# Substitutions in a minibinder against a Planctomycetia CBS domain protein

The target is a CBS domain protein from Planctomycetia.

Target sequence: MGTASTTPSALRVSSVMQHPVVKLHETDSIQDAVDQLNENHVSALPVVNDDDQLVGILTVTDLLRLVQDAEQSLEDRMTVYENCFWLTELIRDTLGNNEVTTAMSSKPVTAKPDDPLQRVANLMLDHQVHHIPITTEGKQLVGMVSSVDFVRLAATPA

Starting minibinder: SEEEVRERYRDYAERIIMVIRNAKAKGEEAREYIRESVEILKEVIREMDELIRTVELSEELLEMLESLREAAKFLLKLFSKIVEHYEEQQ

Modelled complex:
Amino acid sequence: MGTASTTPSALRVSSVMQHPVVKLHETDSIQDAVDQLNENHVSALPVVNDDDQLVGILTVTDLLRLVQDAEQSLEDRMTVYENCFWLTELIRDTLGNNEVTTAMSSKPVTAKPDDPLQRVANLMLDHQVHHIPITTEGKQLVGMVSSVDFVRLAATPA
Amino acid sequence: SEEEVRERYRDYAERIIMVIRNAKAKGEEAREYIRESVEILKEVIREMDELIRTVELSEELLEMLESLREAAKFLLKLFSKIVEHYEEQQ
Repeated sequence: MGTASTTPSALRVSSVMQHPVVKLHETDSIQDAVDQLNENHVSALPVVNDDDQLVGILTVTDLLRLVQDAEQSLEDRMTVYENCFWLTELIRDTLGNNEVTTAMSSKPVTAKPDDPLQRVANLMLDHQVHHIPITTEGKQLVGMVSSVDFVRLAATPA
Repeated sequence: SEEEVRERYRDYAERIIMVIRNAKAKGEEAREYIRESVEILKEVIREMDELIRTVELSEELLEMLESLREAAKFLLKLFSKIVEHYEEQQ
């Protein structure tokens, strides 16, 4: 491809987006998600089904919320000794082994590869998100843009 | 002794419960509590590793300790990522 989309007025999402995108499958576990977030040094991963259609996005903030919700379960089980037994079950079976769909945002804000890059910036500001999955028609995941991508663009010499 | 190992197991579990409770911390102190939780998890894991390595354990106690240790290792990965997230927002 030529350089036609590298001019500031012609920049499109496809010219900046990360592709191929690191992603989770909807049947992956929370433990798989934590491993992937750490291995790839990212704070969010898109979640897809078997057809590579986007079904959600999982963020570090979602995982924090999951732990906070699990703490409520410990309060509901009040004995110290029974809490010890429930602790292993809670962490392994309800945090680690549950599917990512139990914690993810199922209606993420998205954009298209042909969108102007400014639209993605506005979506990030308006919705207070740092990651926008990029989809084609039929919710096919083709990329992702993060706020870091904008920082990288701004830091790149002309 | 077996009674001593069970008492240490309970201590490790209680420290892990404290880590989970720290996740509810709000405001400016949340970052410090989560960072402390990472250190607690590292300590608990090291102590369980040493206990498993140095003490002859019944099959039941070994399974209990290994299960708790794996749970702690998962939480360590998770809380470490949360610490990174907080630090990236600086």

All structures and binding outcomes are computed predictions, not measurements.

## 1. A13Q and H85Y

In the starting design, binder A13 (helix 1) packs against target C84, and binder H85 (helix 3) against target V60. Predicted binding after A13Q and H85Y is better than that of the start, and this design becomes the current lead. Q13 reaches target L87, while Y85 covers target S43, V60 and T61. Both larger side chains may add buried surface, but their contributions cannot be separated.

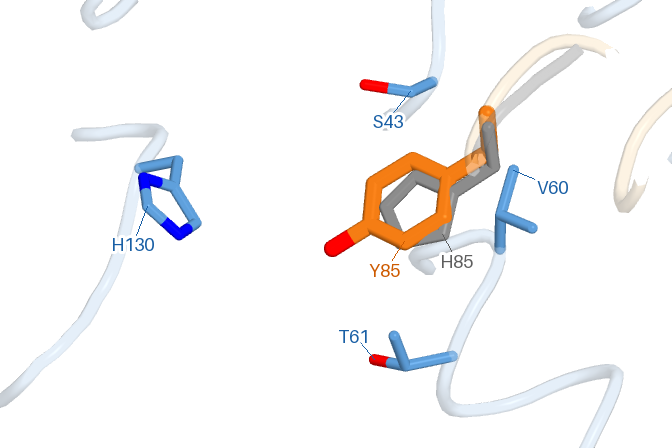
H85Y beside target S43, V60, T61 and H130, with the old side chain gray, the new one orange and target residues blue. Each close-up shows one of several predicted models, with close polar atoms joined by dashes; the text goes by what most predictions agree on, which may be fewer bonds.

## 2. A23V

Binder A23, in helix 1, touches target V67 and makes a backbone hydrogen bond to target Q68. Predicted affinity after A23V stands above that of the current lead, and the substitution is kept. Valine retains both interactions and extends the packing to target L64 and E71, probably filling space that alanine leaves empty.

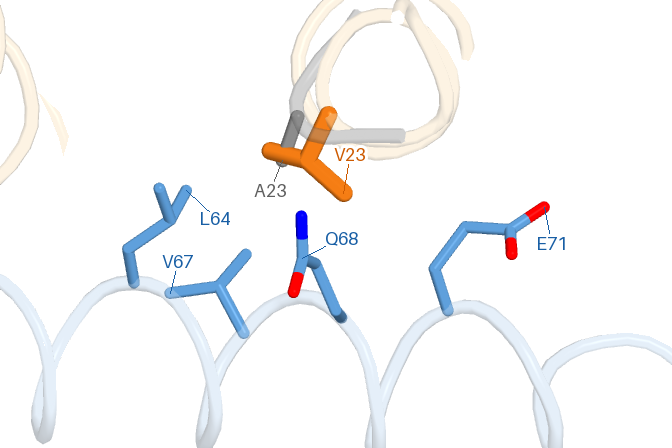
A23V with target L64, V67, Q68 and E71.

## 3. A71G

Binder A71, in helix 3, rests against target T88 and I91. As a variant of the current lead, A71G is predicted to bind about equally well, and it is not adopted. Glycine only grazes target I91, so the alanine methyl group seems to contribute little.

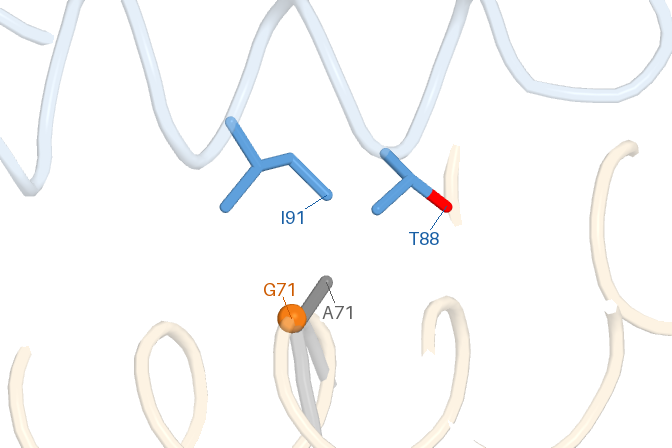
A71G with target T88 and I91.

## 4. I17F and F74M

Binder I17 (helix 1) contacts target W86 and L87, while binder F74 (helix 3) spans target Q31, V34, I91, L95 and G96. Together, I17F and F74M are computed to destabilize binding, so the current lead stays. F17 adds target L74, but M74 keeps only target Q31 and L95, and binder R21 loses its salt bridge to target E75. Either the bulkier ring at 17 or the reduced packing at 74 could be responsible.

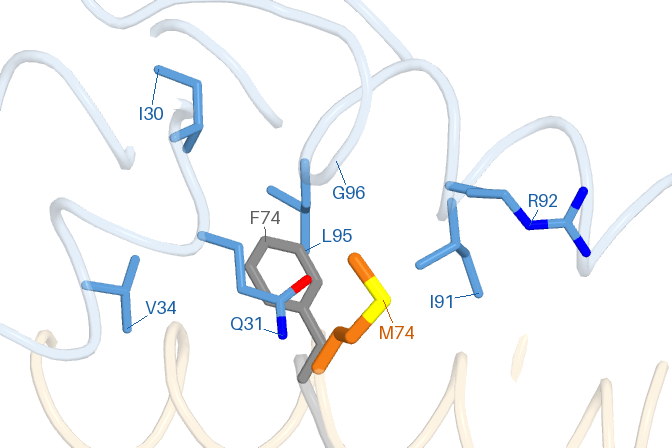
F74M with target I30, Q31, V34, I91, R92, L95 and G96.

## 5. I17A and F79R

Binder I17 lies against target W86 and L87, and binder F79, in helix 3, against target V67. Swapping in I17A and F79R is expected to leave a far weaker binder, and both are discarded. A17 hardly reaches target L87, and R79 trades its hydrophobic contact for a salt bridge with target E71. The new ion pair apparently cannot repay the nonpolar packing lost across the two positions.

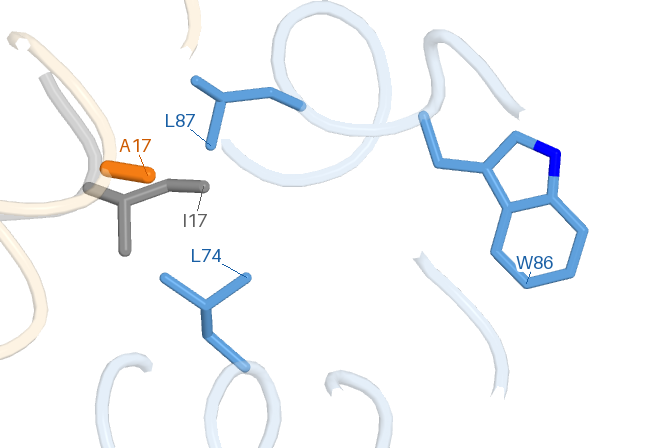
I17A with target L74, W86 and L87.

## 6. E63K

Binder E63, in helix 3, packs against F85 in a target loop. Modelled binding after E63K is on par with that of the current lead, which is retained. Lysine makes the same contact, suggesting that the aliphatic part of the side chain serves here whatever the terminal charge.

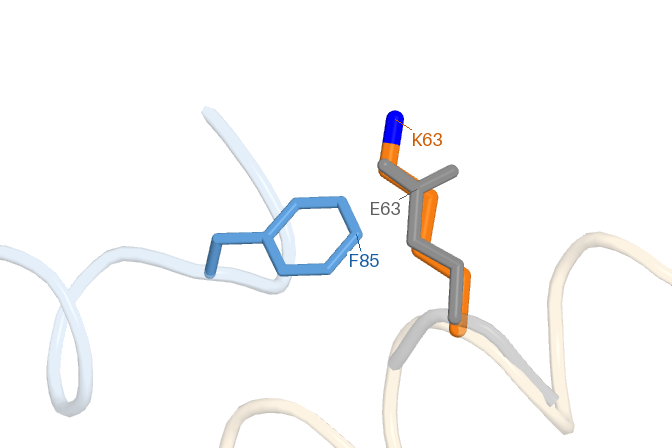
E63K with target F85.

## 7. A71I and F79K

Binder A71 touches target T88 and I91, and binder F79 touches target V67. Predicted affinity after A71I and F79K falls far below that of the current lead, and neither is kept. I71 has the same partners as alanine, while K79 leaves target V67 to pair with target E71. Crowding at 71 is possible, but the feature shared with design 5 is a charge replacing F79, which makes that substitution the likelier cause.

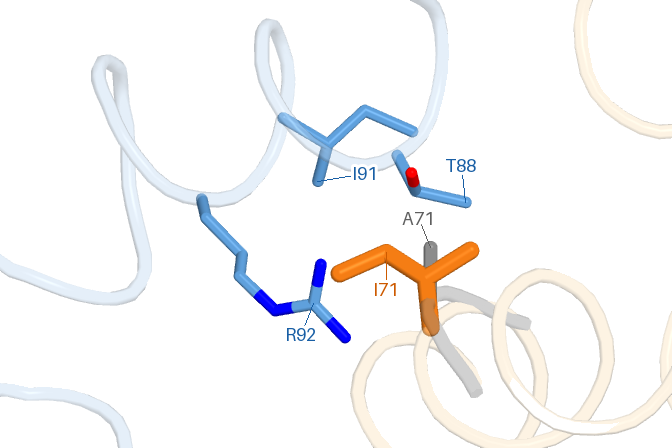
A71I with target T88, I91 and R92.

## 8. R21V and F74Y

Binder R21, in helix 1, forms salt bridges with target E71 and E75 and packs against target L74. Binder F74 covers target Q31, V34, I91, L95 and G96. The variant carrying R21V and F74Y is predicted to be a much weaker binder than the current lead and is dropped. Y74 gives up target I91 but hydrogen-bonds to the backbone of target L95. V21 only brushes target E71, and binder I20 and V23 lose contact with that glutamate. Removing the salt bridges may loosen this stretch of helix 1, although this design alone cannot apportion the loss.

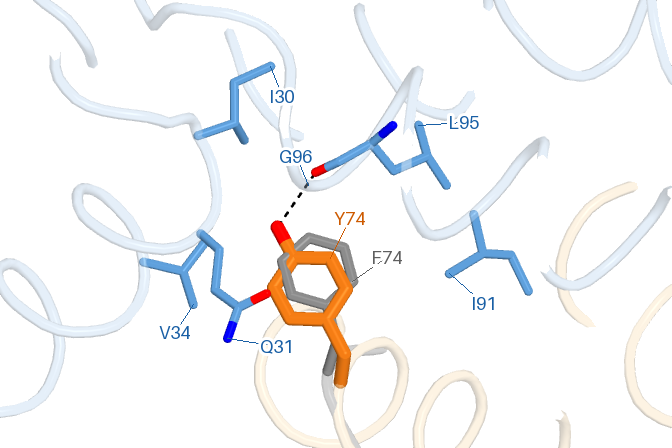
F74Y with target I30, Q31, V34, I91, L95 and G96.

## 9. F74Y and Y86L

Binder F74 again starts on the patch around target V34 and L95, while binder Y86, also in helix 3, has only marginal contact with target L64. F74Y and Y86L are computed to stabilize binding, and this design becomes the current lead. Y74 keeps most of the ring packing and hydrogen-bonds to the target L95 backbone, whereas L86 has no persistent target contact. The hydrogen bond may help, but an indirect effect of Y86L is also possible. Because F74Y is accommodated here, R21V is the probable cause of the loss in design 8.

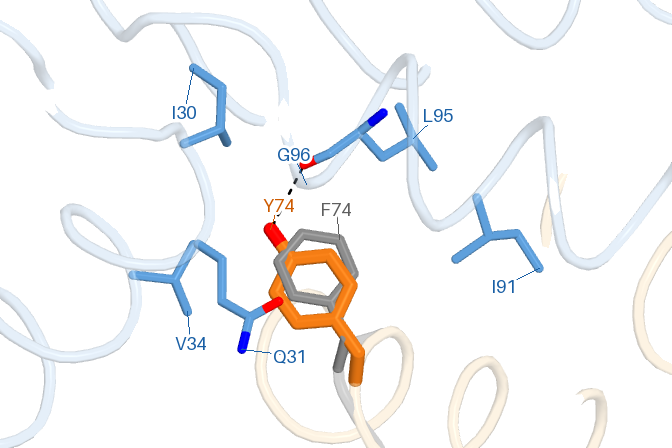
F74Y beside target I30, Q31, V34, I91, L95 and G96.

## 10. K81R

Binder K81, in helix 3, hydrogen-bonds to the backbones of target L37 and V42 and packs against target L37, N38 and V60. Swapping in K81R is expected to give a binder about as good as the current lead, which stays. Arginine preserves the packing and the bond to target V42, though not the bond to target L37. Either long, positive side chain seems able to serve these backbone carbonyls.

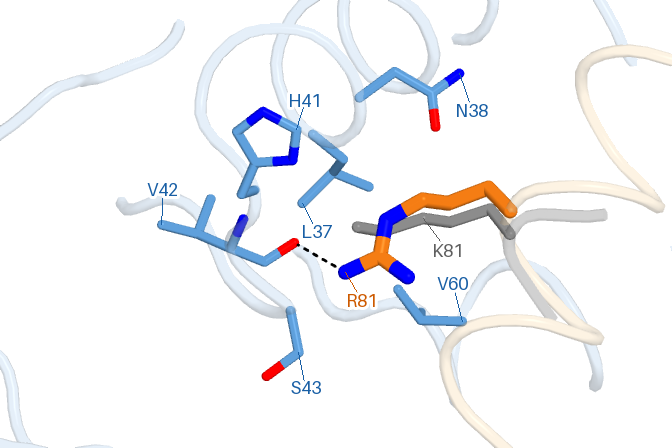
K81R with target L37, N38, H41, V42, S43 and V60.

## 11. Y85K

Binder Y85 packs against target S43 and V60 and hydrogen-bonds to target T61. Predicted binding after Y85K is far worse than that of the current lead, and the substitution is rejected. The variant has no reliably modelled binding position, so new contacts cannot be assigned. A flexible, charged chain is presumably a poor replacement for a flat ring on this uncharged patch.

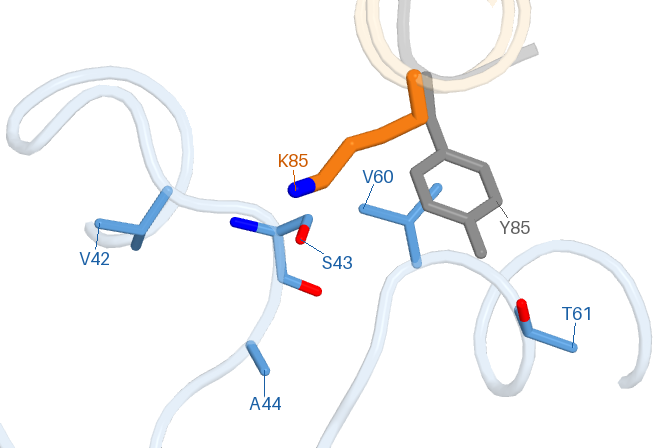
Y85K, with the variant laid onto the earlier design's pose, beside target V42, S43, A44, V60 and T61.

## 12. Y9L and V23P

In helix 1, binder Y9 hydrogen-bonds to the backbone of target C84. Binder V23 packs against target L64, V67, Q68 and E71, with a backbone hydrogen bond to Q68. Computed affinity after Y9L and V23P stands far below that of the current lead, and both are discarded. Neither new residue holds a lasting contact, and binder Q13 now meets target V80, Y81 and C84, suggesting a shifted helix. Leucine lacks the hydroxyl and proline tends to distort helices, so either could contribute.

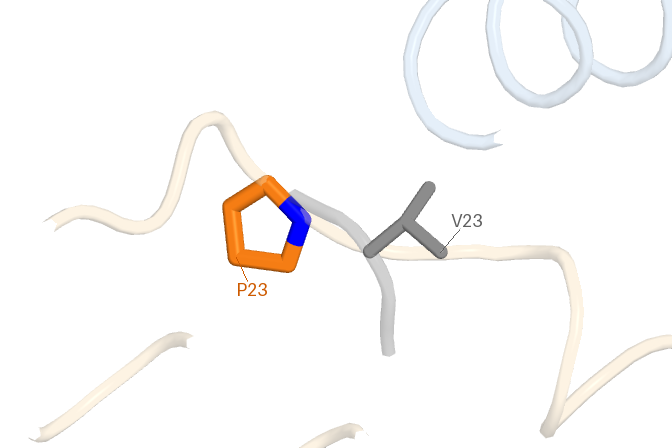
V23P, with the old binder laid onto the new pose and no target residue close enough to be drawn.

## 13. Y74S

Binder Y74 covers target Q31, V34, L95 and G96 and bonds to the L95 backbone. As a variant of the current lead, Y74S is predicted to be about equally effective, and it is not carried forward. Serine hydrogen-bonds to target Q31, while binder K77 gains a backbone bond to target N38 and binder L78 regains target V34. These adjustments may offset the missing ring. Neither the ring nor its bond to target L95 appears essential.

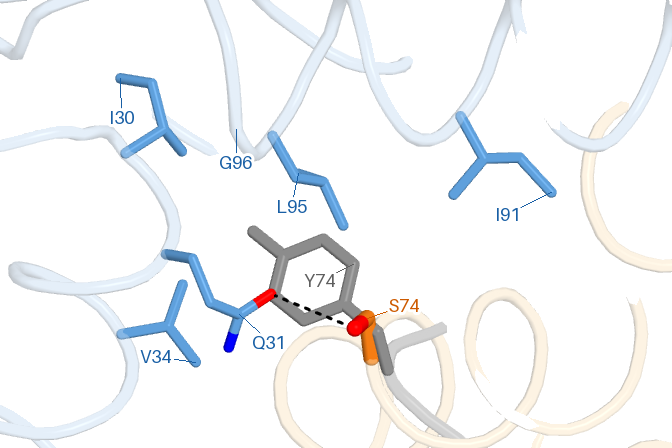
Y74S with target I30, Q31, V34, I91, L95 and G96.

## 14. Y9K

Binder Y9 meets the target through its hydrogen bond to the C84 backbone. Y9K is computed to be strongly destabilizing for binding, so the current lead stands. No dependable bound arrangement emerges. Together with design 12, this suggests that tyrosine helps seat helix 1, although one hydrogen bond does not readily explain so large an effect.

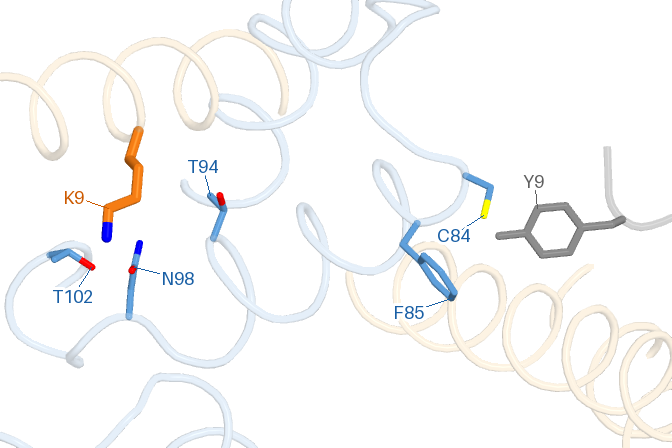
Y9K, with the variant laid onto the earlier design's pose, beside target C84, F85, T94, N98 and T102.

## 15. Y85F

The ring of binder Y85 lies on target S43 and V60, and its hydroxyl bonds to target T61. Swapping in Y85F is expected to leave the binder about as effective as the current lead, which is retained. Phenylalanine keeps the packing without the hydrogen bond. Set beside Y85K, this points to the ring as the useful feature.

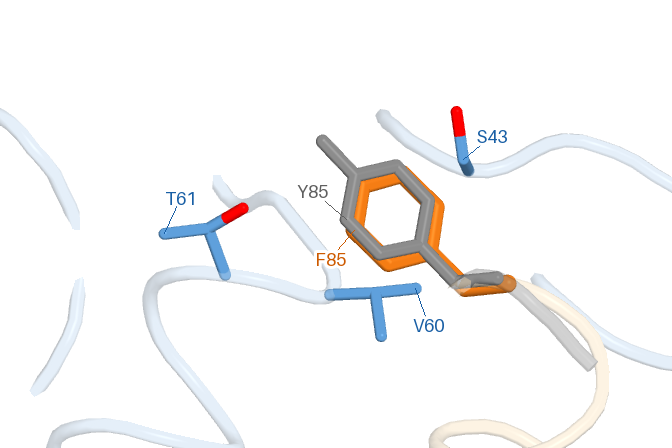
Y85F with target S43, V60 and T61.

## 16. E63R and L68W

In helix 3, binder E63 contacts target F85, and binder L68 only skims target L87 and T88. Predicted binding after E63R and L68W is worse than that of the current lead, and neither is kept. W68 packs against target L87 and T88, but R63 makes no stable contact. Binder Y9, Q13 and I17 lose their contacts with target C84, L87 and W86, respectively. Since E63K is tolerated, the likelier explanation is that the bulky tryptophan displaces helix 1.

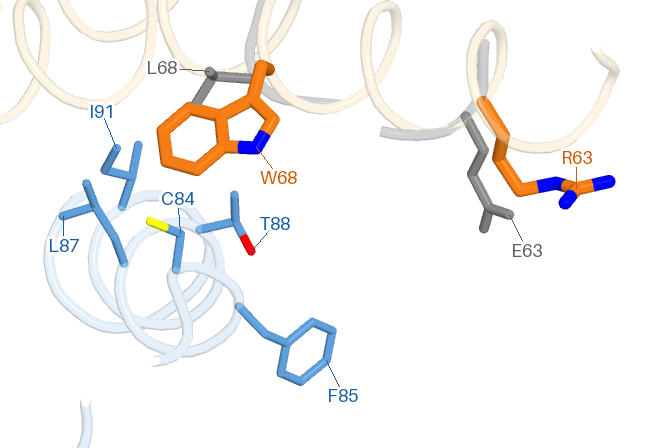
L68W and E63R with target C84, F85, L87, T88 and I91.

## 17. Y74F and I82V

Binder Y74 packs around target V34 and bonds to the target L95 backbone, while binder I82, in helix 3, contacts target V60 and L64. Modelled affinity after Y74F and I82V stands below that of the current lead, so the pair is dropped. F74 loses the hydrogen bond but adds target I30 and I91, and the shorter V82 no longer reaches target L64. The tolerance of serine at 74 casts suspicion on I82V, although reversing part of design 9 may also matter.

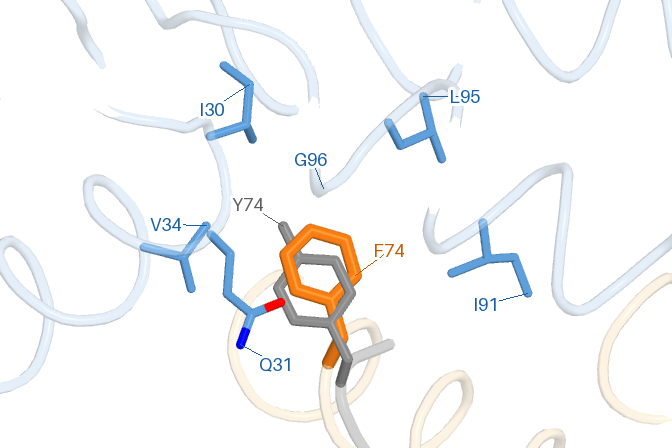
Y74F with target I30, Q31, V34, I91, L95 and G96.

## 18. F79D

Binder F79 packs against target V67. As a variant of the current lead, F79D is predicted to be a far weaker binder, and it is rejected. Aspartate scarcely touches target V67, binder V23 loses target L64, and both binder I20 and V23 lose target E71. A short, charged group probably suits neither the valine nor the nearby glutamate. With designs 5 and 7, this argues for a hydrophobic residue at 79.

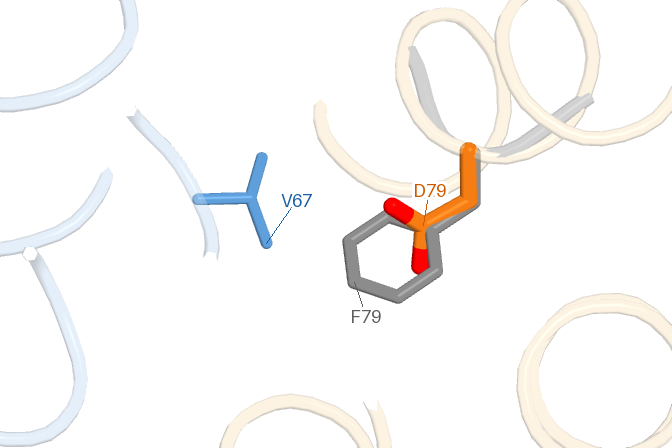
F79D with target V67.

## The best design

Design 9 is the best overall, carrying A13Q, A23V, F74Y, H85Y and Y86L. It is predicted to bind far better than the start, with a confidently modelled interface.

Final sequence: SEEEVRERYRDYQERIIMVIRNVKAKGEEAREYIRESVEILKEVIREMDELIRTVELSEELLEMLESLREAAKYLLKLFSKIVEYLEEQQ

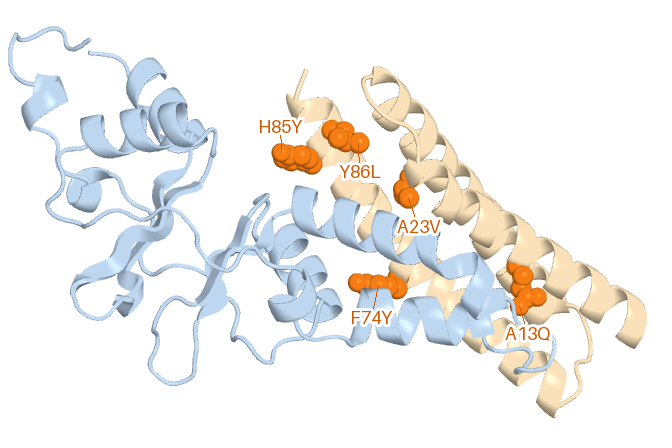
The final complex, with the target pale blue, the binder pale orange and side chains that differ from the start as orange spheres.

## What the target favors

The predictions favor two binder helices laid over a largely hydrophobic surface. On helix 1, valine at 23 against target L64 and V67 is the only gain traced to a single substitution. Tyrosine is favored at 9, by the target C84 loop. Paired substitutions suggest keeping isoleucine at 17 against target W86 and L87, and arginine at 21 near target E71 and E75.

On helix 3, the predictions favor phenylalanine at 79 against target V67, an aromatic ring at 85 over target V60, and probably isoleucine at 82 to reach target L64. Lysine or arginine serves at 81, facing target backbone carbonyls. Binder position 63 accepts glutamate or lysine, 71 alanine or glycine, and 74 tyrosine or serine.

The clearest things to avoid are lysine at binder positions 9 and 85 and a charge at 79, even one that forms a salt bridge. Proline at 23, valine at 21 and tryptophan at 68 also appear unfavorable, though each is seen only alongside another substitution.